Engineer: The target is bacterial alkyl hydroperoxide reductase protein F.

Target sequence: MLDTNMKTQLRAYLEKLTKPVELIATLDDSAKSAEIKELLTEIAELSEKVTFKEDNTLAVRKPSFLITNPGSHQGPRFCRFSAGS

Starting antibody Fv: VH: EVQLVESGGGLVQPGGSLRLSCAASGFLFSIYSMNWVRQAPGKGLEWVGQIKSDSDGGTTHYAESVKGRFTISRDDSKNSLYLQMNSLKTEDTAVYYCARAALLTGAINYWGQGTTVTVSS VL: DIVMTQTPLSLSVTPGQPASISCKSSQSLVDSMGINLLNWVLQKPGQSPQRLIYEASNRYSGVPDRFSGSGSGTDFTLKISRVEAEDVGVYYCMQSKNLRTFGQGTKLEIK

Here is the predicted structure of the unmutated complex.
């Protein structure tokens, strides 16, 4: 389960969104990765400006995700997720 | 695709009981808060109650009009939401919708097709 | 409980003309982050309800840009800039700050 602090940060970020972004997740088989995939999928439904994809080939921490311009791998990366609630 | 399919509606006498089910698919059911919403014939939408995910404490909350008579439960292994309705009254006659609350916003973002409950002598 | 009051309860509009629906809450819908937890839902004839606007002013993906939400605190408005035939139905505001409460609904018809 994603913690309240991360949900709060994501809500604040979405409220300020004015340009297209791409959410690029790097995920493994863990339960936490499944929860993050669900959350990012829901976020992409909130705006036509947001797209979601997985790129599990990146050499980065799993699970993590990047908020970036479409077609870019530059931007803030979110890697820190608490276990459970 | 997200799907919510309600079942178990029917005709029942006042004072009777009925159990509604909602089969969910296309999403990770276990992490969502789930809701029941009803609509009496020719009337508006009325929130009935919710059950939170187990990771959020698994608690239930009810509208005052059904408190003590209705019980919401879930079975995450079957991707199913339930509504046990006891001591039914004629004013409980309605279409009952299964509804999913968004993870981030808490808004109800997906609805089933509904199942009809008629409480009549 | 938070009471939601909609006006008008019924609205008849000539195609191409604007429509405006008011929703008032008995308590502030602002959360600790300053976000208004007010939602708009549309129920078209013979259909289940469907999402329209979240957090007072944000359209869900796929919702036409002729729909706009505004307001804060206890006073909220849904506007349709140019009503089309497909917009017929009942519009509900719903608060999500403390459980959920719907307004009575506003029936939109074409004349």
């Amino acid at each position: 389960m994603l913690d309240t602090n991360m949900k709060t940060q994501l809500r604040a970020y979405l409220e300020k969104l004015t340009k297209p972004v791409e959410l690029i997740a790097t995920l493994d088989d863990s339960a936490k990765s499944a929860e993050i995939k669900e959350l990012l999928t829901e976020i992409a439904e909130l705006s036509e400006k947001v797209t979601f994809k997985e790129d599990n080939t990146l050499a980065v921490r799993k699970p993590s995700f990047l908020i970036t311009n479409p077609g870019s791998h530059q931007g803030p990366r979110f890697c820190r997720f608490s276990a459970g609630s | 695709e997200v799907q919510l399919v309600e079942s178990g509606g029917g005709l029942v006498q006042p004072g009777g009981s009925l159990r509604l089910s909602c089969a969910a698919s296309g999403f990770l059911f276990s992490i969502y808060s789930m809701n029941w919403v009803r609509q009496a014939p020719g009337k508006g939408l009325e929130w009935v109650g919710q059950i939170k995910s187990d990771s959020d404490g698994g608690t239930t909350h009810y509208a005052e009009s059904v408190k003590g008579r209705f019980t919401i439960s879930r079975d995450d292994s079957k991707n199913s939401l339930y509504l046990q309705m006891n001591s039914l009254k004629t004013e409980d006659t309605a279409v009952y919708y299964c509804a999913r609350a968004a993870l981030l916003t808490g808004a109800i973002n997906y609805w089933g097709q509904g199942t009809t409950v008629t409480v009549s002598s | 409980d938070i009471v939601m009051t909609q006006t008008p309860l019924s609205l008849s509009v000539t195609p191409g003309q604007p429509a405006s629906i008011s929703c008032k809450s008995s308590q502030s819908l602002v959360d600790s982050m300053g976000i208004n937890l007010l939602n708009w839902v549309l129920q078209k004839p013979g259909q289940s309800p469907q999402r329209l606007i979240y957090e007072a002013s944000n359209r869900y993906s796929g919702v036409p840009d002729r729909f706009s939400g505004s307001g804060s605190g206890t006073d909220f408005t849904l506007k349709i800039s140019r009503v089309e035939a497909e917009d017929v139905g009942v519009y509900y505001c719903m608060q999500s700050k403390n459980l959920r409460t719907f307004g009575q609904g506003t029936k939109l018809e074409i004349k």

Analyst: All the structures and binding effects here come from computation rather than measurement.

Engineer: Numbering each chain sequentially, what does heavy A102K/Y110H do in CDR-H3?

Analyst: Predicted affinity decreases. Heavy A102 grazes target E42, while heavy Y110 hydrogen-bonds to target E45 and rests against it. The mutant cannot be placed reliably, so its contacts are unknown.

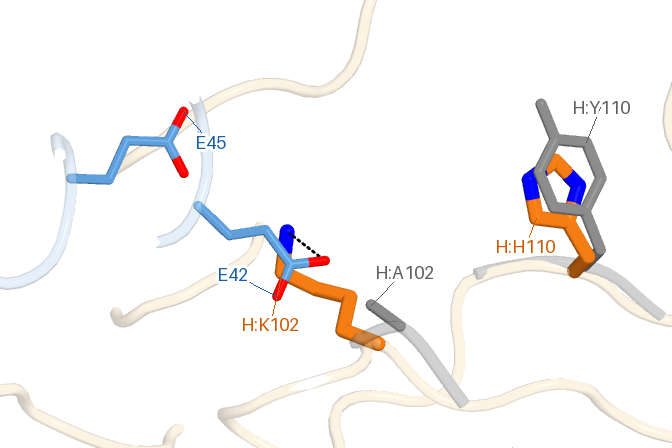
Heavy A102K/Y110H near target E42 and E45, with old side chains in gray, new ones in orange and target residues in blue. Throughout, dashed lines are the polar contacts of just the one model drawn; some don't hold up in repeat predictions, and the text doesn't count them.

Engineer: What about heavy S53I in CDR-H2 with light Y60F in CDR-L2?

Analyst: Predicted affinity holds steady. Heavy I53 gains contact with target M1 as heavy S55 loses it, and heavy R100 drops its salt bridge to target E42. Light F60 still lies against target L46, suggesting that this contact needs no hydroxyl.

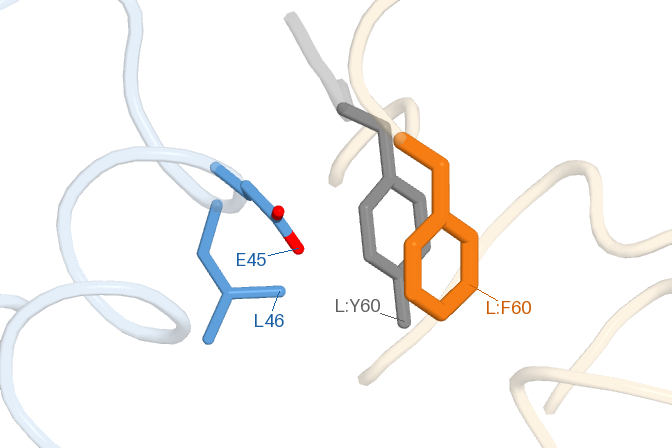
Light Y60F beside target E45 and L46.

Engineer: And heavy Y32N/L104V, in CDR-H1 and CDR-H3?

Analyst: That gives a predicted loss. Heavy Y32 hydrogen-bonds to target E38, and heavy L104 leans on target K7 and R11, with a backbone hydrogen bond to E42. Shorter side chains may reach less well, but there is no dependable mutant structure to show it.

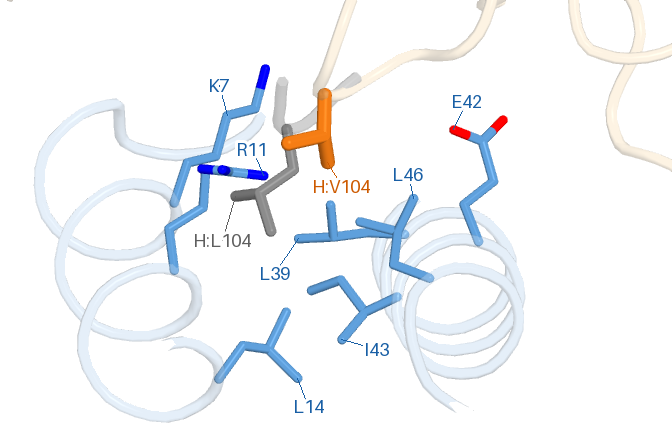
Heavy L104V among target K7, R11, L39, E42, I43 and L46.

Engineer: How does heavy S55R in CDR-H2 fare with the framework mutation light Y54L?

Analyst: Predicted affinity is about the same. Heavy R55 keeps the contact with target M1 and adds a salt bridge to E35, but sits near the like-charged target K32. Light L54 still touches target L46, without the tyrosine's hydrogen bond to its backbone. The gains and costs may cancel.

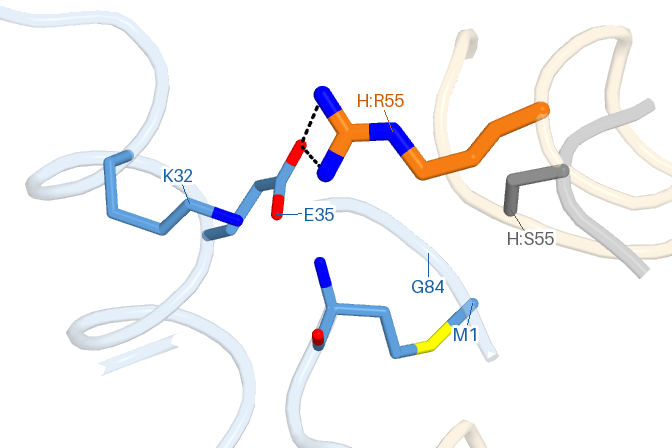
Heavy S55R with target M1, K32, E35 and G84.

Engineer: What happens with heavy F27R alone, in CDR-H1?

Analyst: Predicted affinity falls. The phenylalanine only brushes target E38, and the mutant's placement is uncertain, so contacts don't explain it. The ring might help support its own loop.

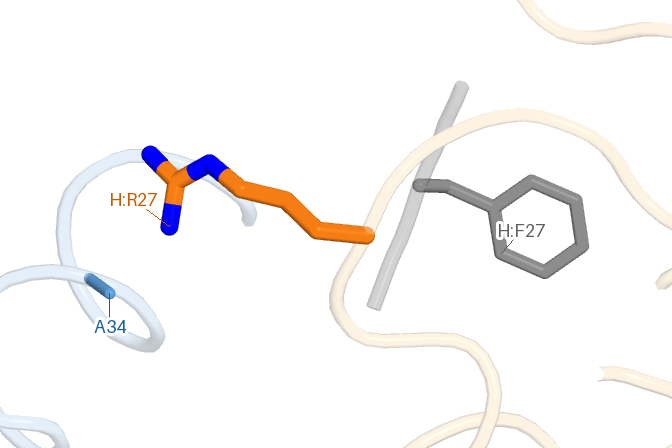
Heavy F27R near target A34.

Engineer: What about heavy D56S/R100S, in CDR-H2 and CDR-H3?

Analyst: The pair brings a predicted loss. Heavy D56 hardly meets target M1, whereas heavy R100 forms a salt bridge with target E42. Serine cannot supply that charge, though with paired mutations and no trustworthy pose, the cause stays open.

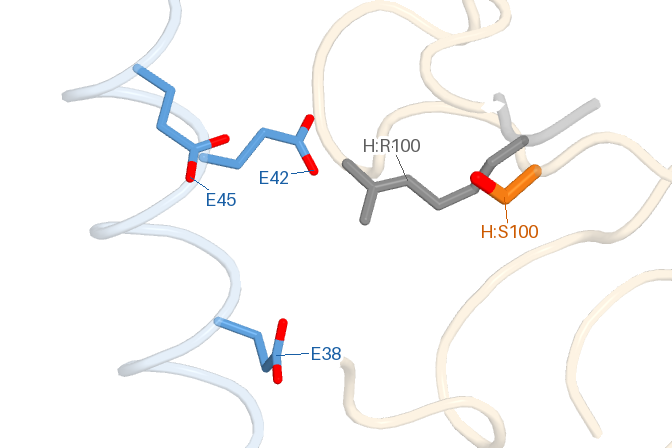
Heavy R100S with target E38, E42 and E45.

Engineer: And heavy Y32E with light D31N, in CDR-L1?

Analyst: Predicted affinity decreases sharply. Glutamate puts a negative charge where tyrosine hydrogen-bonds to target E38, and asparagine removes the charge that pairs light D31 with target R11. Both could hurt, but the mutant's binding mode is unresolved.

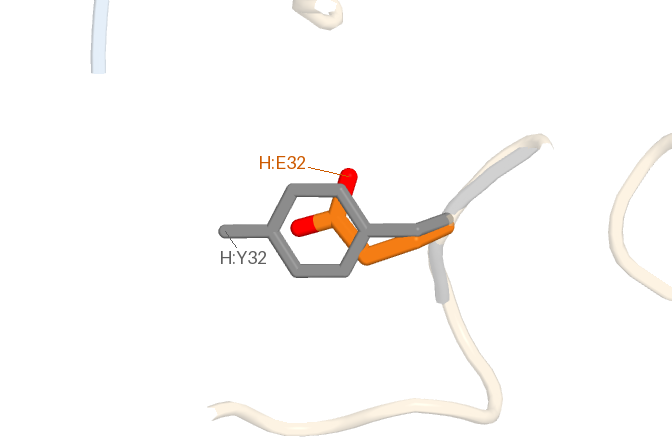
Heavy Y32E, with no target residue close enough to draw.

Engineer: What does light I35L/S61A do, in CDR-L1 and CDR-L2?

Analyst: Predicted affinity increases, making this the current lead. Light A61 keeps the backbone hydrogen bond to target E45 and now nestles against E45 and E48. Light L35 largely withdraws from target R11 and E15. Elsewhere, heavy L104 gains contacts with target R11, L39 and E42, while heavy R100 loses its salt bridge. Neither mutation can be credited alone.

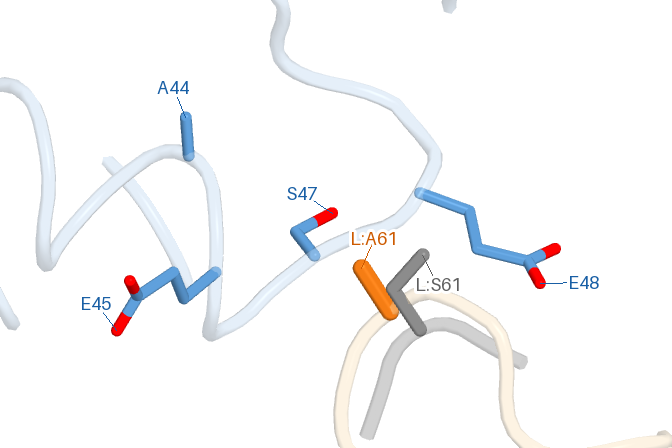
Light S61A beside target A44, E45, S47 and E48.

Engineer: From that lead, what about heavy Y32H with light A61E?

Analyst: The result is a predicted loss. Histidine preserves the hydrogen bond and packing with target E38. Light E61 holds on to target E45 but loses E48, perhaps because a carboxylate fits poorly beside these acidic residues.

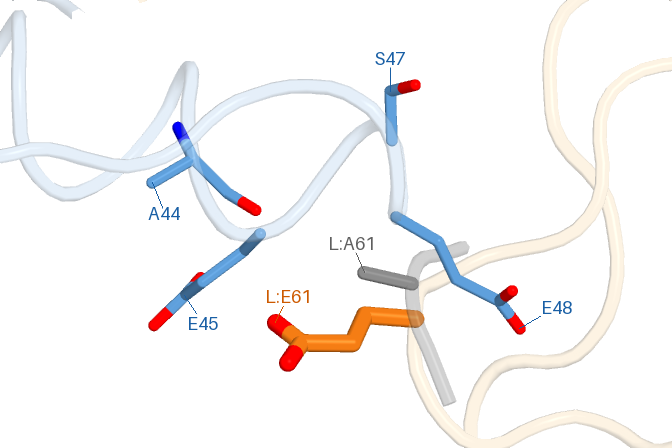
Light A61E beside target A44, E45, S47 and E48.

Engineer: How does heavy S55W fare?

Analyst: Predicted affinity drops. Serine just skims target M1, while tryptophan lies against both M1 and E35. The added contact doesn't explain the outcome, and it shows that touching more of the target need not help.

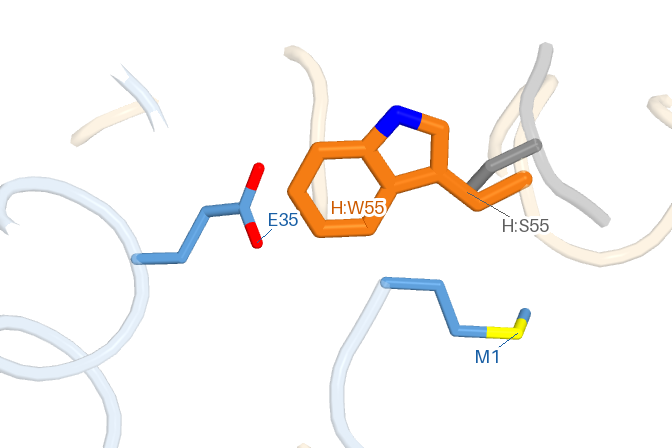
Heavy S55W with target M1 and E35.

Engineer: And light Y54D?

Analyst: It produces a predicted loss. Aspartate still meets target L46 but lacks the hydrogen bond to its backbone. Leucine also lacks that bond in the earlier, neutral pair, so the cost may come from placing a charge against a hydrophobic side chain.

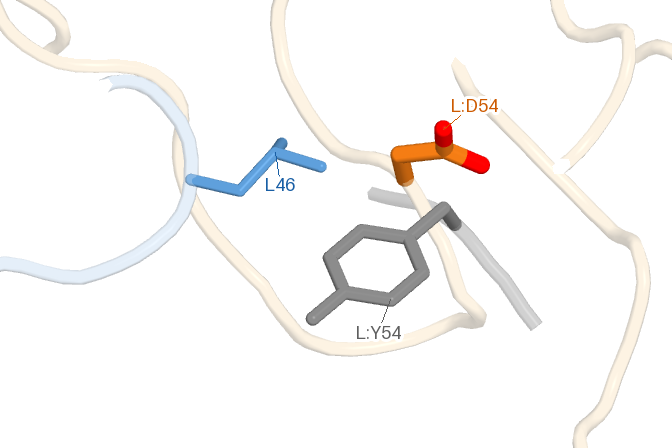
Light Y54D next to target L46.

Engineer: What comes of heavy T105Y/Y110K, in CDR-H3?

Analyst: There is little change in predicted affinity. Heavy Y105 keeps threonine's contact with target L46 and also reaches R11, while heavy K110 gives up the hydrogen bond and packing with target E45. Neither mutation is kept.

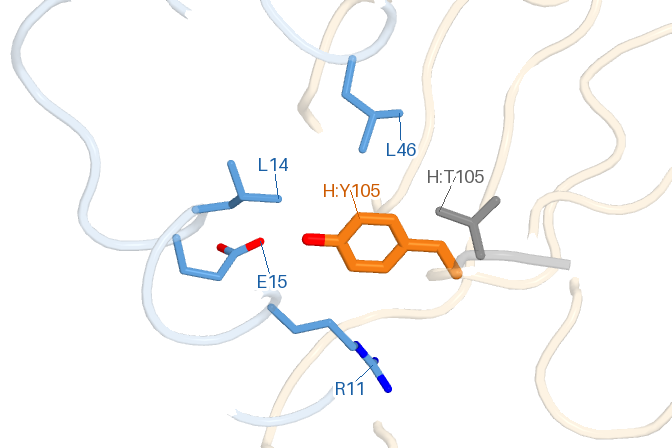
Heavy T105Y among target R11, L14, E15 and L46.

Engineer: What about heavy G58Y in CDR-H2 with light M33N in CDR-L1?

Analyst: This is a predicted gain, and both join the current lead. Heavy position 58 has no consistent target contact before or after, and light N33 loses methionine's faint touch on target T8. The contacts don't account for the improvement.

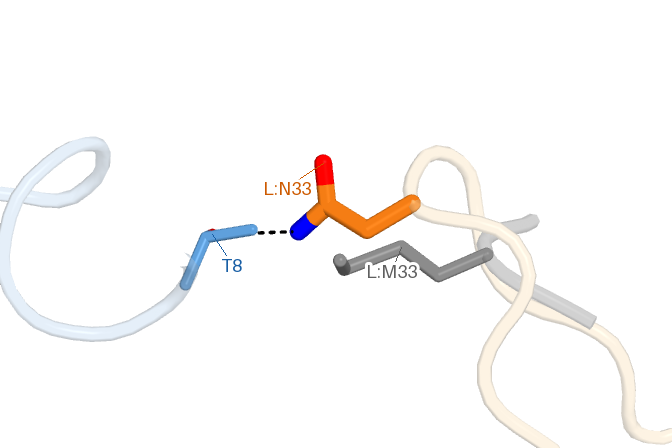
Light M33N near target T8.

Engineer: And heavy A102G with light N33I?

Analyst: Predicted affinity stays level. Glycine, like alanine, only grazes target E42, and light position 33 remains without a stable partner. Neither side chain seems to contribute much directly, and the lead stands.

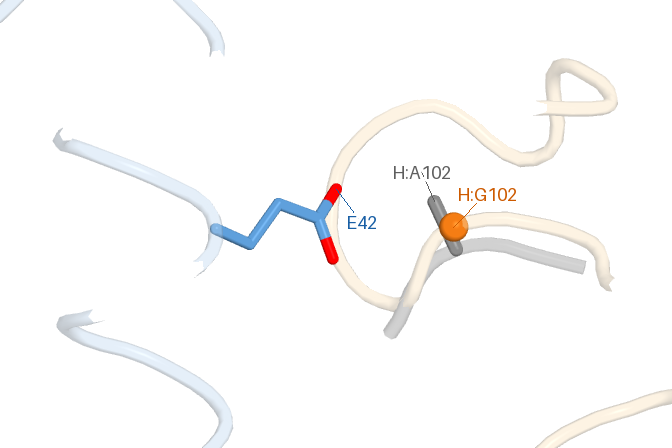
Heavy A102G near target E42.

Engineer: What does heavy T105I do by itself?

Analyst: Predicted affinity rises, and this becomes the current lead. Isoleucine sits against target L46 as threonine does, and neighboring heavy L104 gains packing against target R11. A wholly nonpolar branched side chain probably suits the target's leucine better than one bearing a hydroxyl.

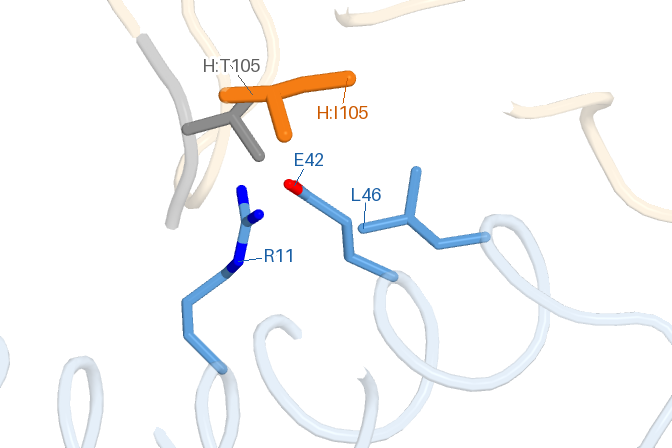
Heavy T105I with target R11, E42 and L46.

Engineer: How about heavy Y110K on its own?

Analyst: Predicted affinity is essentially unchanged, so tyrosine stays. Lysine loses the hydrogen bond and packing with target E45 and finds no lasting replacement. Either those contacts matter little, or positive charge near an acidic surface makes up for them.

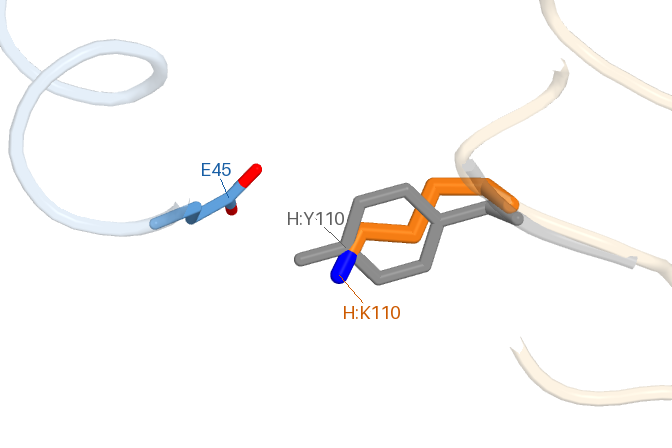
Heavy Y110K near target E45.

Engineer: And heavy R100N?

Analyst: That causes a large predicted loss. In the current lead, the arginine makes only glancing contact with target E38 and E45, and asparagine makes no steady contact. So small a change hardly explains the size of the effect. Longer-range attraction to the target's glutamates, or support for CDR-H3, would fit both this trial and the earlier one with serine.

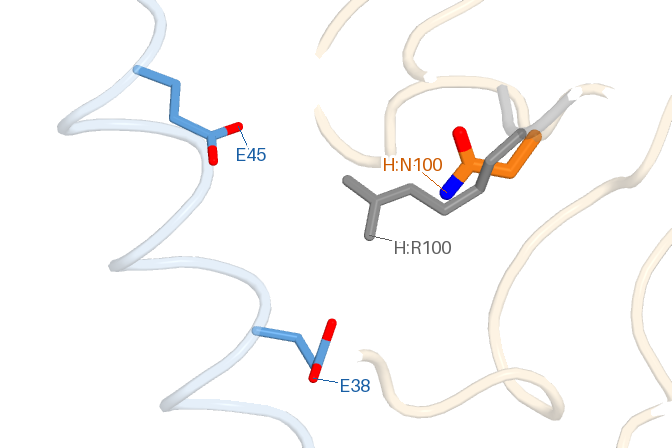
Heavy R100N with target E38 and E45.

Engineer: What about heavy I105E with light R59V, in CDR-L2?

Analyst: Predicted affinity decreases steeply. Heavy E105 still touches target L46 but brings its negative charge close to target E42. Heavy L104 loses its backbone hydrogen bond to that glutamate, although heavy Y32 and R100 now engage it. Light position 59 scarcely reaches target L46 either way. Repulsion is a plausible cause, but the pair doesn't isolate it.

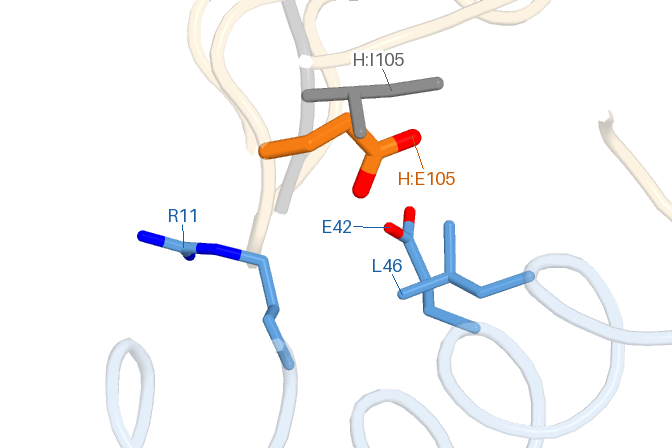
Heavy I105E with target R11, E42 and L46.

Engineer: Which design ranks highest overall?

Analyst: The one carrying heavy G58Y/T105I and light M33N/I35L/S61A. Its predicted affinity is far above that of the starting antibody, and its interface is modelled with confidence.

Its sequence: VH: EVQLVESGGGLVQPGGSLRLSCAASGFLFSIYSMNWVRQAPGKGLEWVGQIKSDSDGYTTHYAESVKGRFTISRDDSKNSLYLQMNSLKTEDTAVYYCARAALLIGAINYWGQGTTVTVSS VL: DIVMTQTPLSLSVTPGQPASISCKSSQSLVDSNGLNLLNWVLQKPGQSPQRLIYEASNRYAGVPDRFSGSGSGTDFTLKISRVEAEDVGVYYCMQSKNLRTFGQGTKLEIK

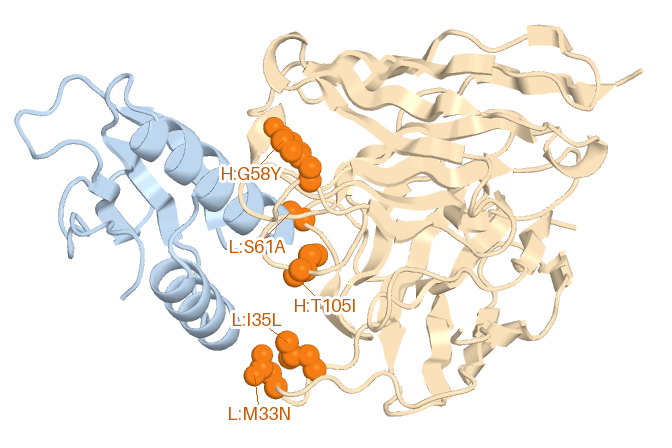
The whole final complex, with the target in pale blue, the antibody in pale orange and side chains that differ from the start as orange spheres.

Engineer: So what does this target want from a binder?

Analyst: The predictions favor hydrophobic packing along the target's acidic helix, with polar partners for its glutamates. Heavy L103 and L104 make backbone hydrogen bonds to target E42, and heavy L104 covers target L39, I43 and L46. Heavy I105 and light Y54 and Y60 also gather around target L46, with isoleucine favored over threonine at heavy 105.

Heavy L28 and Y32 hold target E38, light R51 pairs with target E45, and light E55 pairs with target R11. A small alanine at light 61 fits beside target E45 and E48. Arginine is strongly favored at heavy 100 despite its sparse contacts, whereas heavy 110 tolerates lysine.

The predictions disfavor aspartate at light 54, arginine at heavy 27 and tryptophan at heavy 55. They also argue against glutamate at heavy 32, heavy 105 and light 61, all near the target's own glutamates, though that evidence comes from paired mutations.